User: The target is a VOC family protein from Bacillus.

Target sequence: MEIKRITRKEFESFPKFKNVEEAIKFFKEKYGDHFMEQGLGPFEEFELGKYYHHLLVLDKEGLKRMSEWMIKNNRLTFPEDSYSETKGMNESVQAIFIFENGRVQVSNLAEE

Starting minibinder sequence: MSEVIKEFLEVLESVDPEVAEVVKEYIKKGKSLNSLIYIAAQAAAEKQGVDEEDKPTIIALYAYALIKLFEKYRRRKRR

This is the structural model for those sequences.
């Protein structure tokens, strides 16, 4: 089950959100169960305020495969010699940063 | 220290004592469990040597895996 990586054009088409709740609702409605409200944080970005991390799952099977490996091996990190194989895992997810004022940032936007 | 945070630290010590040591410093600062999960994932990503452009995504992946490990630990403990 896959969706396309959010592009810069798609990101620029997002409405302005008044607050974090509006942004969360938007992502849940637009991406369904591909959007995972992790709510990790809060963290603070200088001049931008507090924000929380969430996850957009582009490839559910890819994420499942990686997480199951970590659980099976009781490890949080991959062995050094297998890290190159895991670099493709950033293709399975995008990080969604939602600020308390509703501002959104998205990791690794696609160019199209 | 709350019971849930003690349990979280037990999981961290079992999977990565170095990450557990980092998290202990933030427990002293009164950080919430959600913050500690992210801090642990961030420490693991730093330890792994993740490229800066991949870091936000890899931290999110590690946090996801850590949440699943913690959920598994809590289920076994409750029986």
């Amino acid at each position: 089950m896959e969706i396309k990586r959010i592009t810069r054009k798609e990101f620029e088409s997002f409405p302005k959100f008044k607050n974090v709740e509006e942004a969360i609702k938007f992502f849940k409605e637009k991406y369904g169960d591909h959007f995972m409200e992790q709510g990790l944080g809060p963290f603070e970005e200088f001049e931008l305020g507090k924000y929380y991390h969430h996850l957009l799952v582009l490839d559910k099977e890819g994420l499942k495969r990686m997480s199951e490996w970590m659980i099976k091996n009781n490890r949080l990190t991959f062995p050094e010699d297998s890290y190159s194989e895991t670099k493709g895992m950033n293709e399975s997810v995008q990080a969604i940063f939602i600020f308390e004022n509703g501002r959104v940032q998205v990791s690794n936007l696609a160019e199209e | 220290m709350s019971e849930v945070i003690k349990e979280f630290l037990e999981v961290l010590e079992s999977v990565d004592p170095e990450v557990a040591e980092v998290v202990k410093e933030y427990i002293k600062k009164g950080k919430s469990l959600n913050s500690l999960i992210y801090i642990a994932a961030q420490a693991a990503a730093e330890k792994q040597g993740v490229d800066e452009e991949d870091k936000p995504t890899i931290i999110a992946l590690y946090a996801y895996a850590l949440i699943k490990l913690f959920e598994k630990y809590r289920r076994r403990k409750r029986r």

Model: All structures and binding effects here are model predictions, not experimental findings.

User: What does A60->Y do in the binder's fourth helix?

Model: It is disfavored by the calculation. A60 only grazes target Q38 and L55, and with tyrosine the binder cannot be placed reliably. The ring may be too large for this spot, though no dependable structure shows that.

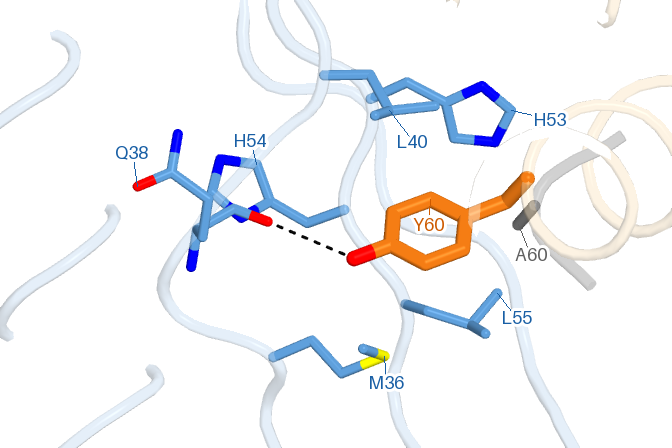
A60->Y near target Q38, L40 and L55, with the old side chain gray, the new one orange and target residues blue. Throughout, dashed lines are the polar contacts of just the one model drawn; the text counts only contacts that most of the models share.

User: And I39->V, in helix 3?

Model: The prediction is essentially unchanged. Neither side chain makes lasting contact with the target, so losing a methyl group probably matters little. The starting design remains the reference.

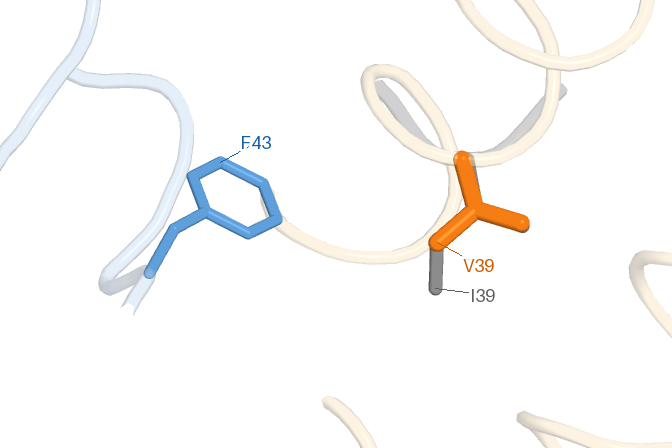
I39->V beside target F43.

User: What about S14->T + A65->S + L69->S, across helices 1 and 4?

Model: Together they are about neutral. Binder position 14 still brushes target N74, and serine at 65 rests against target M70 as alanine does. Shortening 69 loosens its contact with target I71, while binder D16 and V19 reach target L76 and binder L61 reaches target V93. These shifts may offset each other. The reference stays.

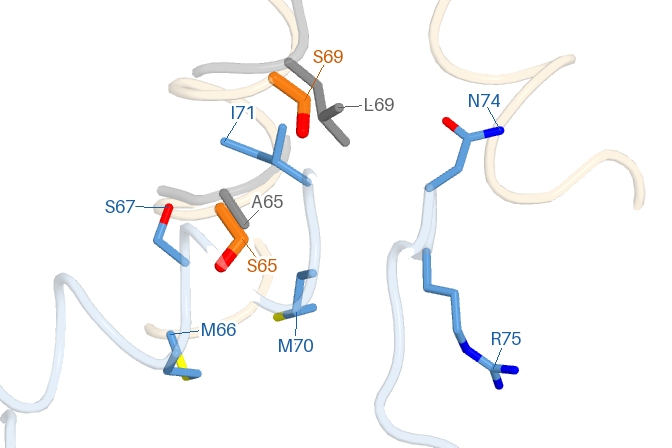
A65->S and L69->S with target M70, I71 and their neighbors.

User: How does A60->Q + Y64->W + I67->L fare, all in helix 4?

Model: It is a predicted loss. In the reference, binder Y64 lies against target M36, L63 and S67, and binder I67 skims target L40; the variant has no trustworthy bound arrangement. Both variants that enlarge A60 behave this way, which suggests crowding, but the other mutations could also be responsible.

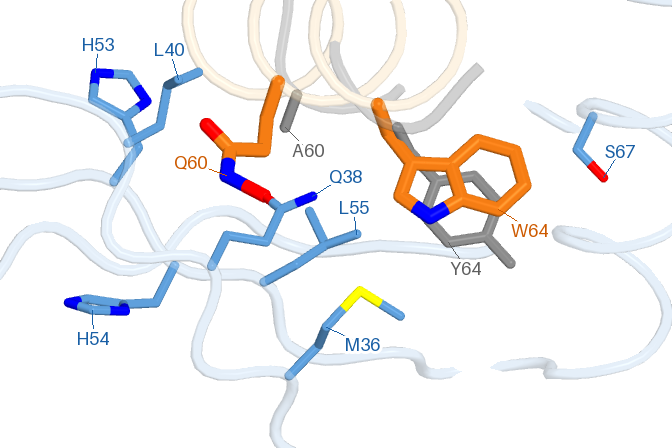
Y64->W and A60->Q near target M36, Q38, L55 and S67.

User: What happens with S35->E + E53->L, in helices 3 and 4?

Model: The calculation favors this pair, and it becomes the reference. Binder S35 hydrogen bonds to the backbone of target G41, whereas the longer glutamate lies along target G41, P42 and F43. Position 53 keeps its bond to target N108, made through the binder's backbone and so available to either residue. The broader contact at 35 is a plausible cause, although this variant does not separate the mutations.

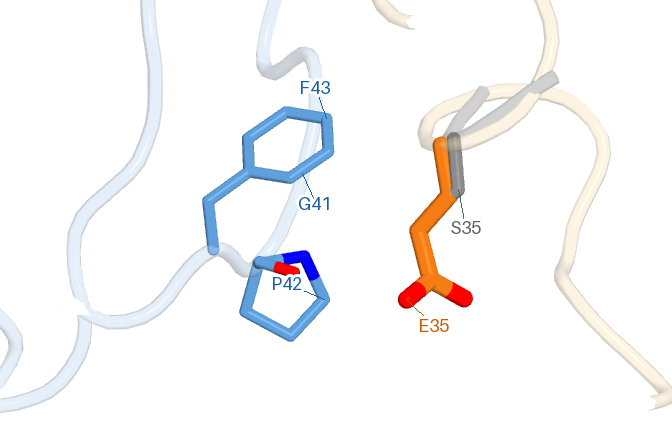
S35->E alongside target G41, P42 and F43.

User: How about L66->Y, in helix 4?

Model: A loss is predicted. Tyrosine touches target L76 just as leucine does, but binder A44 comes away from that residue, binder S14 loses its backbone bond to target N74, and binder A65 leaves target S67. The larger ring may unsettle the fit around L76.

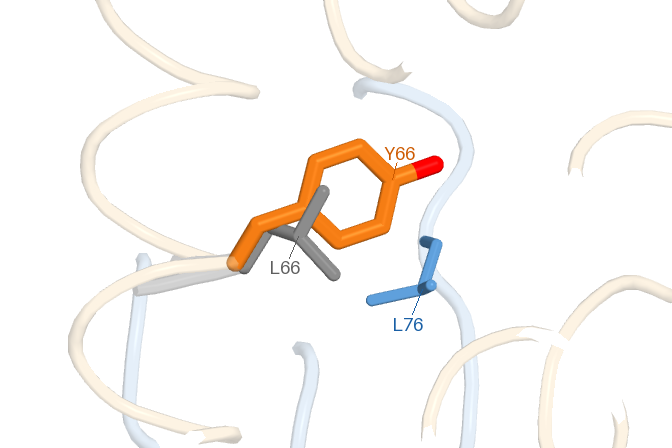
L66->Y next to target L76.

User: And A40->Q, in helix 3?

Model: This mutation is disfavored. Glutamine, like alanine, only skims target L76. Binder V15 gains contact with that leucine while binder A44 loses it. A longer polar side chain probably has little to offer such a hydrophobic neighbor.

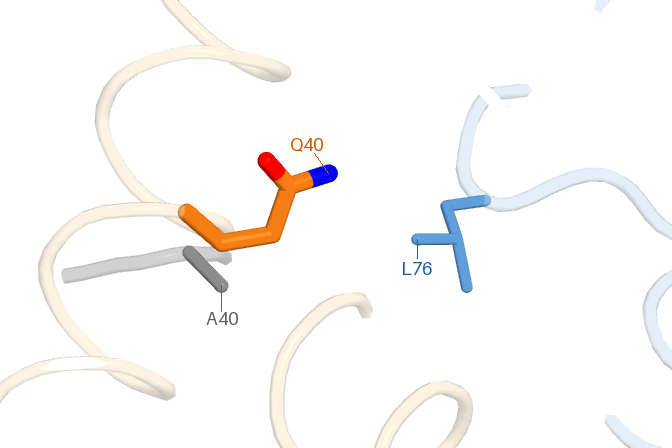
A40->Q near target L76.

User: What comes of I37->V + I39->W + A63->F, in helices 3 and 4?

Model: The set gives a predicted loss. Binder F63 reaches target L40, which alanine hardly does, but shortening 37 gives up contact with the same residue. W39 finds no stable partner, and binder E35 slips off target G41 and P42. The added bulk seems mostly to rearrange contacts, and no single mutation can be blamed.

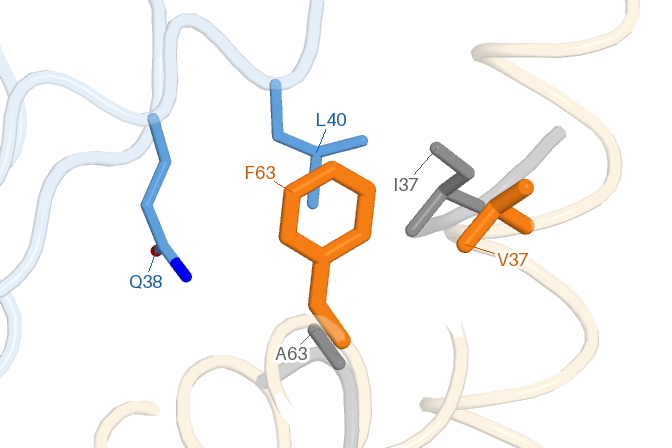
A63->F and I37->V with target Q38 and L40.

User: What about A65->I + K68->Y, in helix 4?

Model: The calculation disfavors them. Binder 65 keeps target M70 and trades S67 for M66, while binder 68 goes from brushing target I71 to leaning on S67. Farther away, binder V15 leaves target N74 and binder E35 leaves target G41 and P42, so the larger side chains may shift how the binder sits.

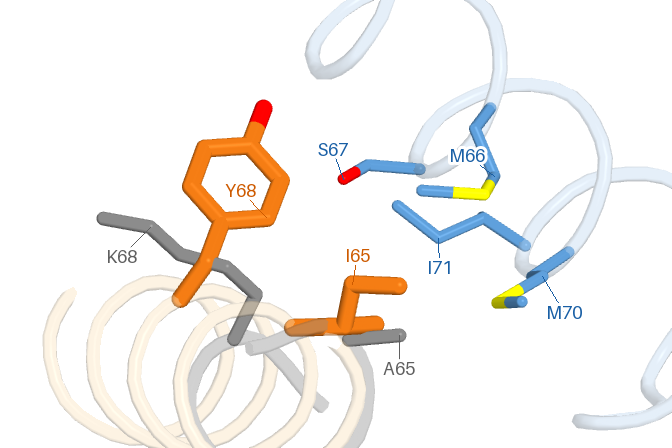
A65->I and K68->Y facing target M66, S67, M70 and I71.

User: What does N34->D do, in helix 3?

Model: It brings a predicted gain and is carried forward. Both residues touch target L40, but the hydrogen bond to the backbone of target G41 now comes from the binder's side chain instead of its backbone. A carboxylate is a good acceptor for a backbone NH, which may explain the preference. Binder I67 also replaces I37 against target L40, and binder D54 bonds to target N108, although binder E35 loses target G41 and P42.

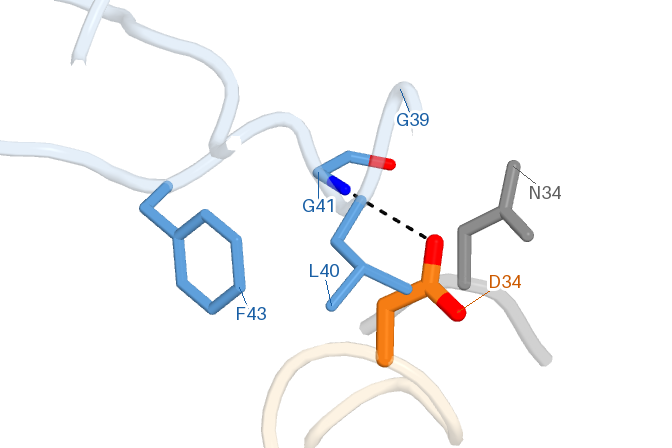
N34->D beside target G39, L40, G41 and F43.

User: And L53->Y + D54->T + L66->M, in helix 4?

Model: That combination is disfavored. Binder Y53 settles against target N108 and forms a backbone bond to it, but the hydrogen bond from D54 to N108 disappears with threonine. Binder M66 keeps leucine's contact with target L76. Losing the aspartate may be the cost, though it is not tested alone.

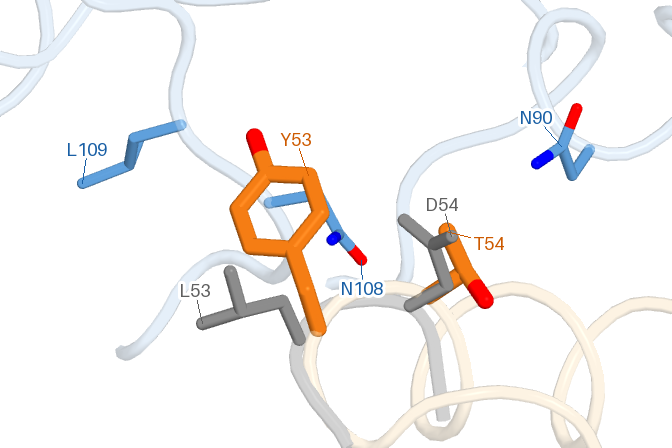
D54->T and L53->Y near target N90, N108 and L109.

User: What if position 35 goes back, with E35->S?

Model: The predicted loss is large. Binder E35 lies against target F43, which serine hardly reaches, and the original bond to target G41 does not return. This isolates position 35 and supports its role in the earlier gain. Glutamate's methylene groups probably supply useful surface for the aromatic ring.

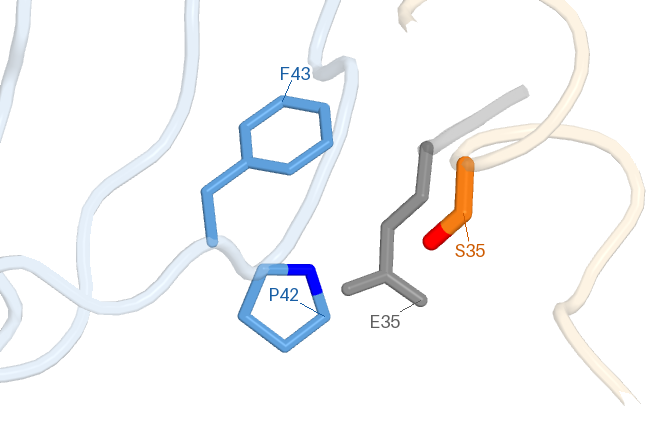
E35->S next to target P42 and F43.

User: How does V15->A fare, in helix 1?

Model: It is favored by the calculation and enters the reference. Valine touches target N74, while alanine touches both N74 and L76. Binder D16 and K47 also meet target L76 and T77, respectively, so the smaller side chain may let this target loop sit closer. The gain comes despite binder L66 leaving target L76, and binder D54 and T57 losing bonds to target N108 and S107.

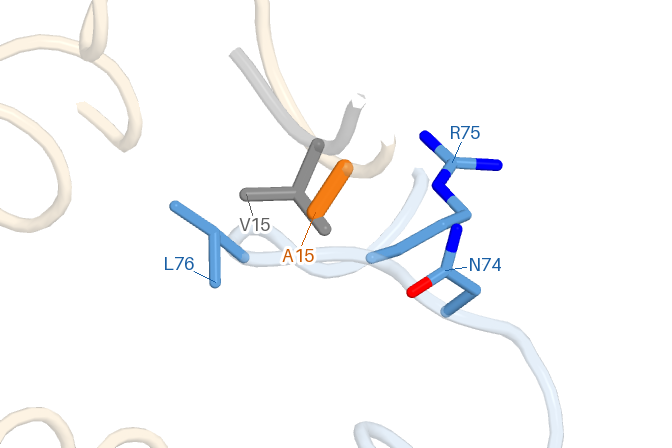
V15->A by target N74, R75 and L76.

User: And K47->Q, in helix 3?

Model: The model predicts a loss. Both side chains rest against target T77. Binder D54 and T57 recover their bonds, while binder L53 loses its backbone bond to target N108. These contacts do not explain the outcome.

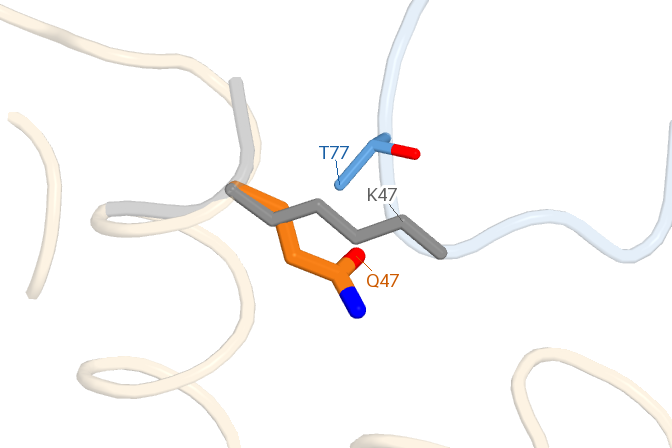
K47->Q beside target T77.

User: What about L12->M + S14->V + D16->G, in helix 1 and the following loop?

Model: They are strongly disfavored. Binder M12 makes firmer contact with target L76, but G16 nearly loses it, and binder A15 and V19 no longer nestle against it, although A15 gains a backbone bond there. Valine at 14 lacks serine's hydroxyl, and the hydrogen bonds from that position to target N74 vanish. A weaker hold on this loop probably contributes, with each mutation's share unknown.

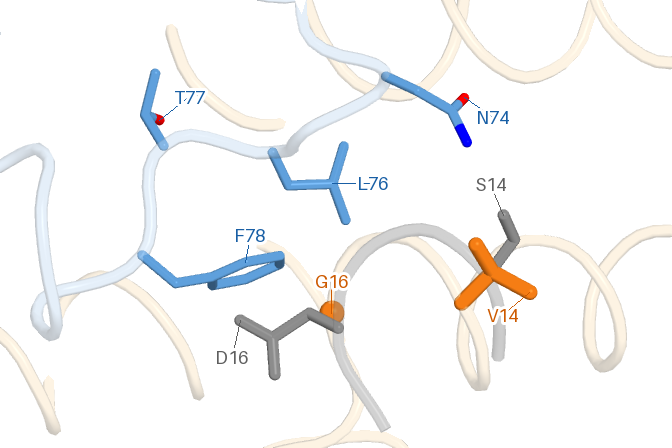
D16->G and S14->V along target N74, L76, T77 and F78.

User: What happens with V50->A + L53->E + L61->F, in helix 4 and the loop before it?

Model: This variant is a predicted gain and becomes the reference. Binder L61 touches target M66 and M89; phenylalanine keeps them and adds L63 and M70. Flexible methionines mold well around aromatic rings, making F61 a likely contributor, though it is not isolated. Binder A50 only grazes target T86, and E53 loses the backbone bond to target N108, while binder D54 and T57 regain their bonds to target N108 and S107.

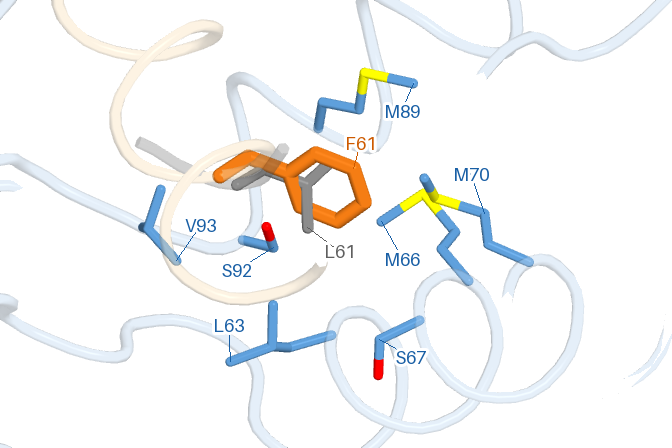
L61->F among target L63, M66, M70, M89 and V93.

User: How about V22->I, in helix 2?

Model: It makes no appreciable difference to the prediction. Neither residue engages the target, and although binder A44 regains target L76, the reference stays.

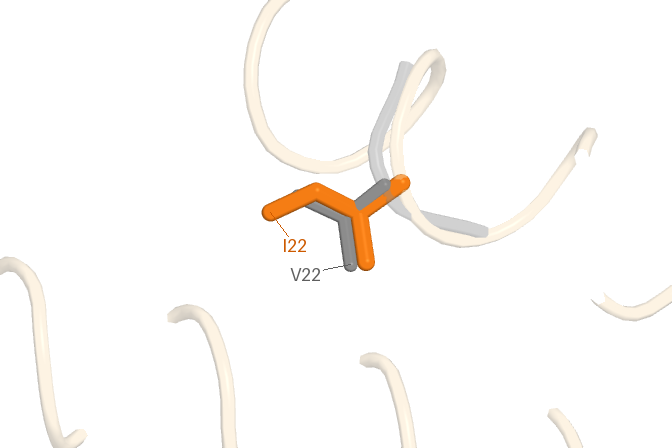
V22->I, with no target residue close enough to draw.

User: And E53->L + K72->M, in helix 4?

Model: The result is about level, so neither is kept. Binder 53 only brushes target N108 either way, and methionine at 72 lies against target I71 as lysine does. Both probably offer it a similar aliphatic surface.

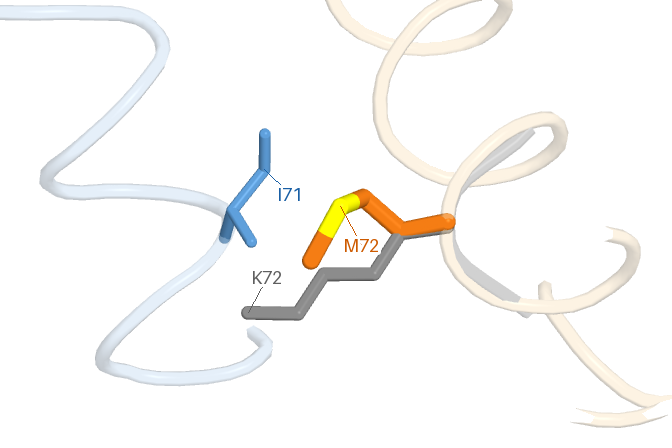
K72->M next to target I71.

User: What does K6->R + L69->M do, in helices 1 and 4?

Model: The pair is favored and carried forward. Binder 6 has no persistent target contact with either residue. Binder M69 keeps leucine's contact with target I71 and extends to L76. Its longer, flexible chain plausibly accounts for the predicted gain, but an indirect effect of R6 is not excluded.

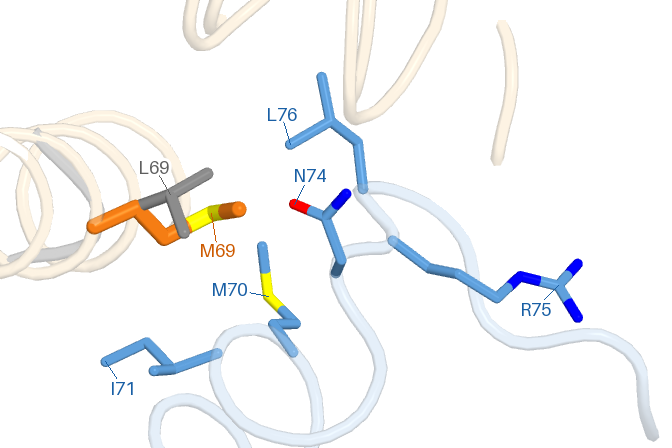
L69->M with target M70, I71, N74, R75 and L76.

User: Which design comes out best overall?

Model: That last variant, with a large predicted gain over the start and a confidently modelled interface. It carries K6->R + V15->A + N34->D + S35->E + V50->A + L61->F + L69->M, with position 53 back at glutamate.

Final sequence: MSEVIREFLEVLESADPEVAEVVKEYIKKGKSLDELIYIAAQAAAEKQGADEEDKPTIIAFYAYALIKMFEKYRRRKRR

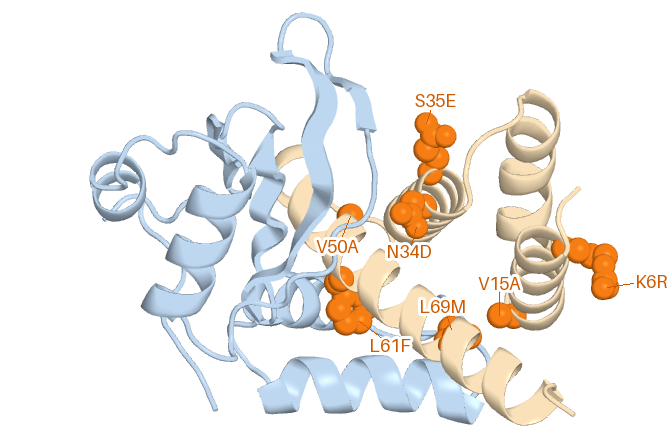
The final complex, with the target pale blue, the binder pale orange and side chains that differ from the start as orange spheres.

User: What does this target want from a binder?

Model: The predictions favor a hydrophobic face on binder helix 4. Aromatic F61, Y62 and Y64 cover the target surface formed by M36, L63, M66, M70 and M89, while flexible M69 spans target I71 and L76. Around target N74 and L76, they favor a small residue at binder 15, with S14 hydrogen bonding and D16, V19, A44 and L66 surrounding the leucine.

At target G41 and F43, the preference is for an acceptor such as aspartate at binder 34 and glutamate's reach at 35. Binder Q48 bonds to the backbone of target F78, and binder D54 and T57 bond around target S107 and N108, though Q48 and T57 are never varied. Lysine is preferred to glutamine at binder 47, while 22 and 39 tolerate conservative swaps and 53 seems permissive.

The predictions argue against enlarging binder A60, placing glutamine at 40 or tyrosine at 66, and shortening 35 to serine. Less certainly, because the mutations come in groups, they also argue against added bulk at 63, 65 and 68 and against removing the polar groups of S14, D16 and D54.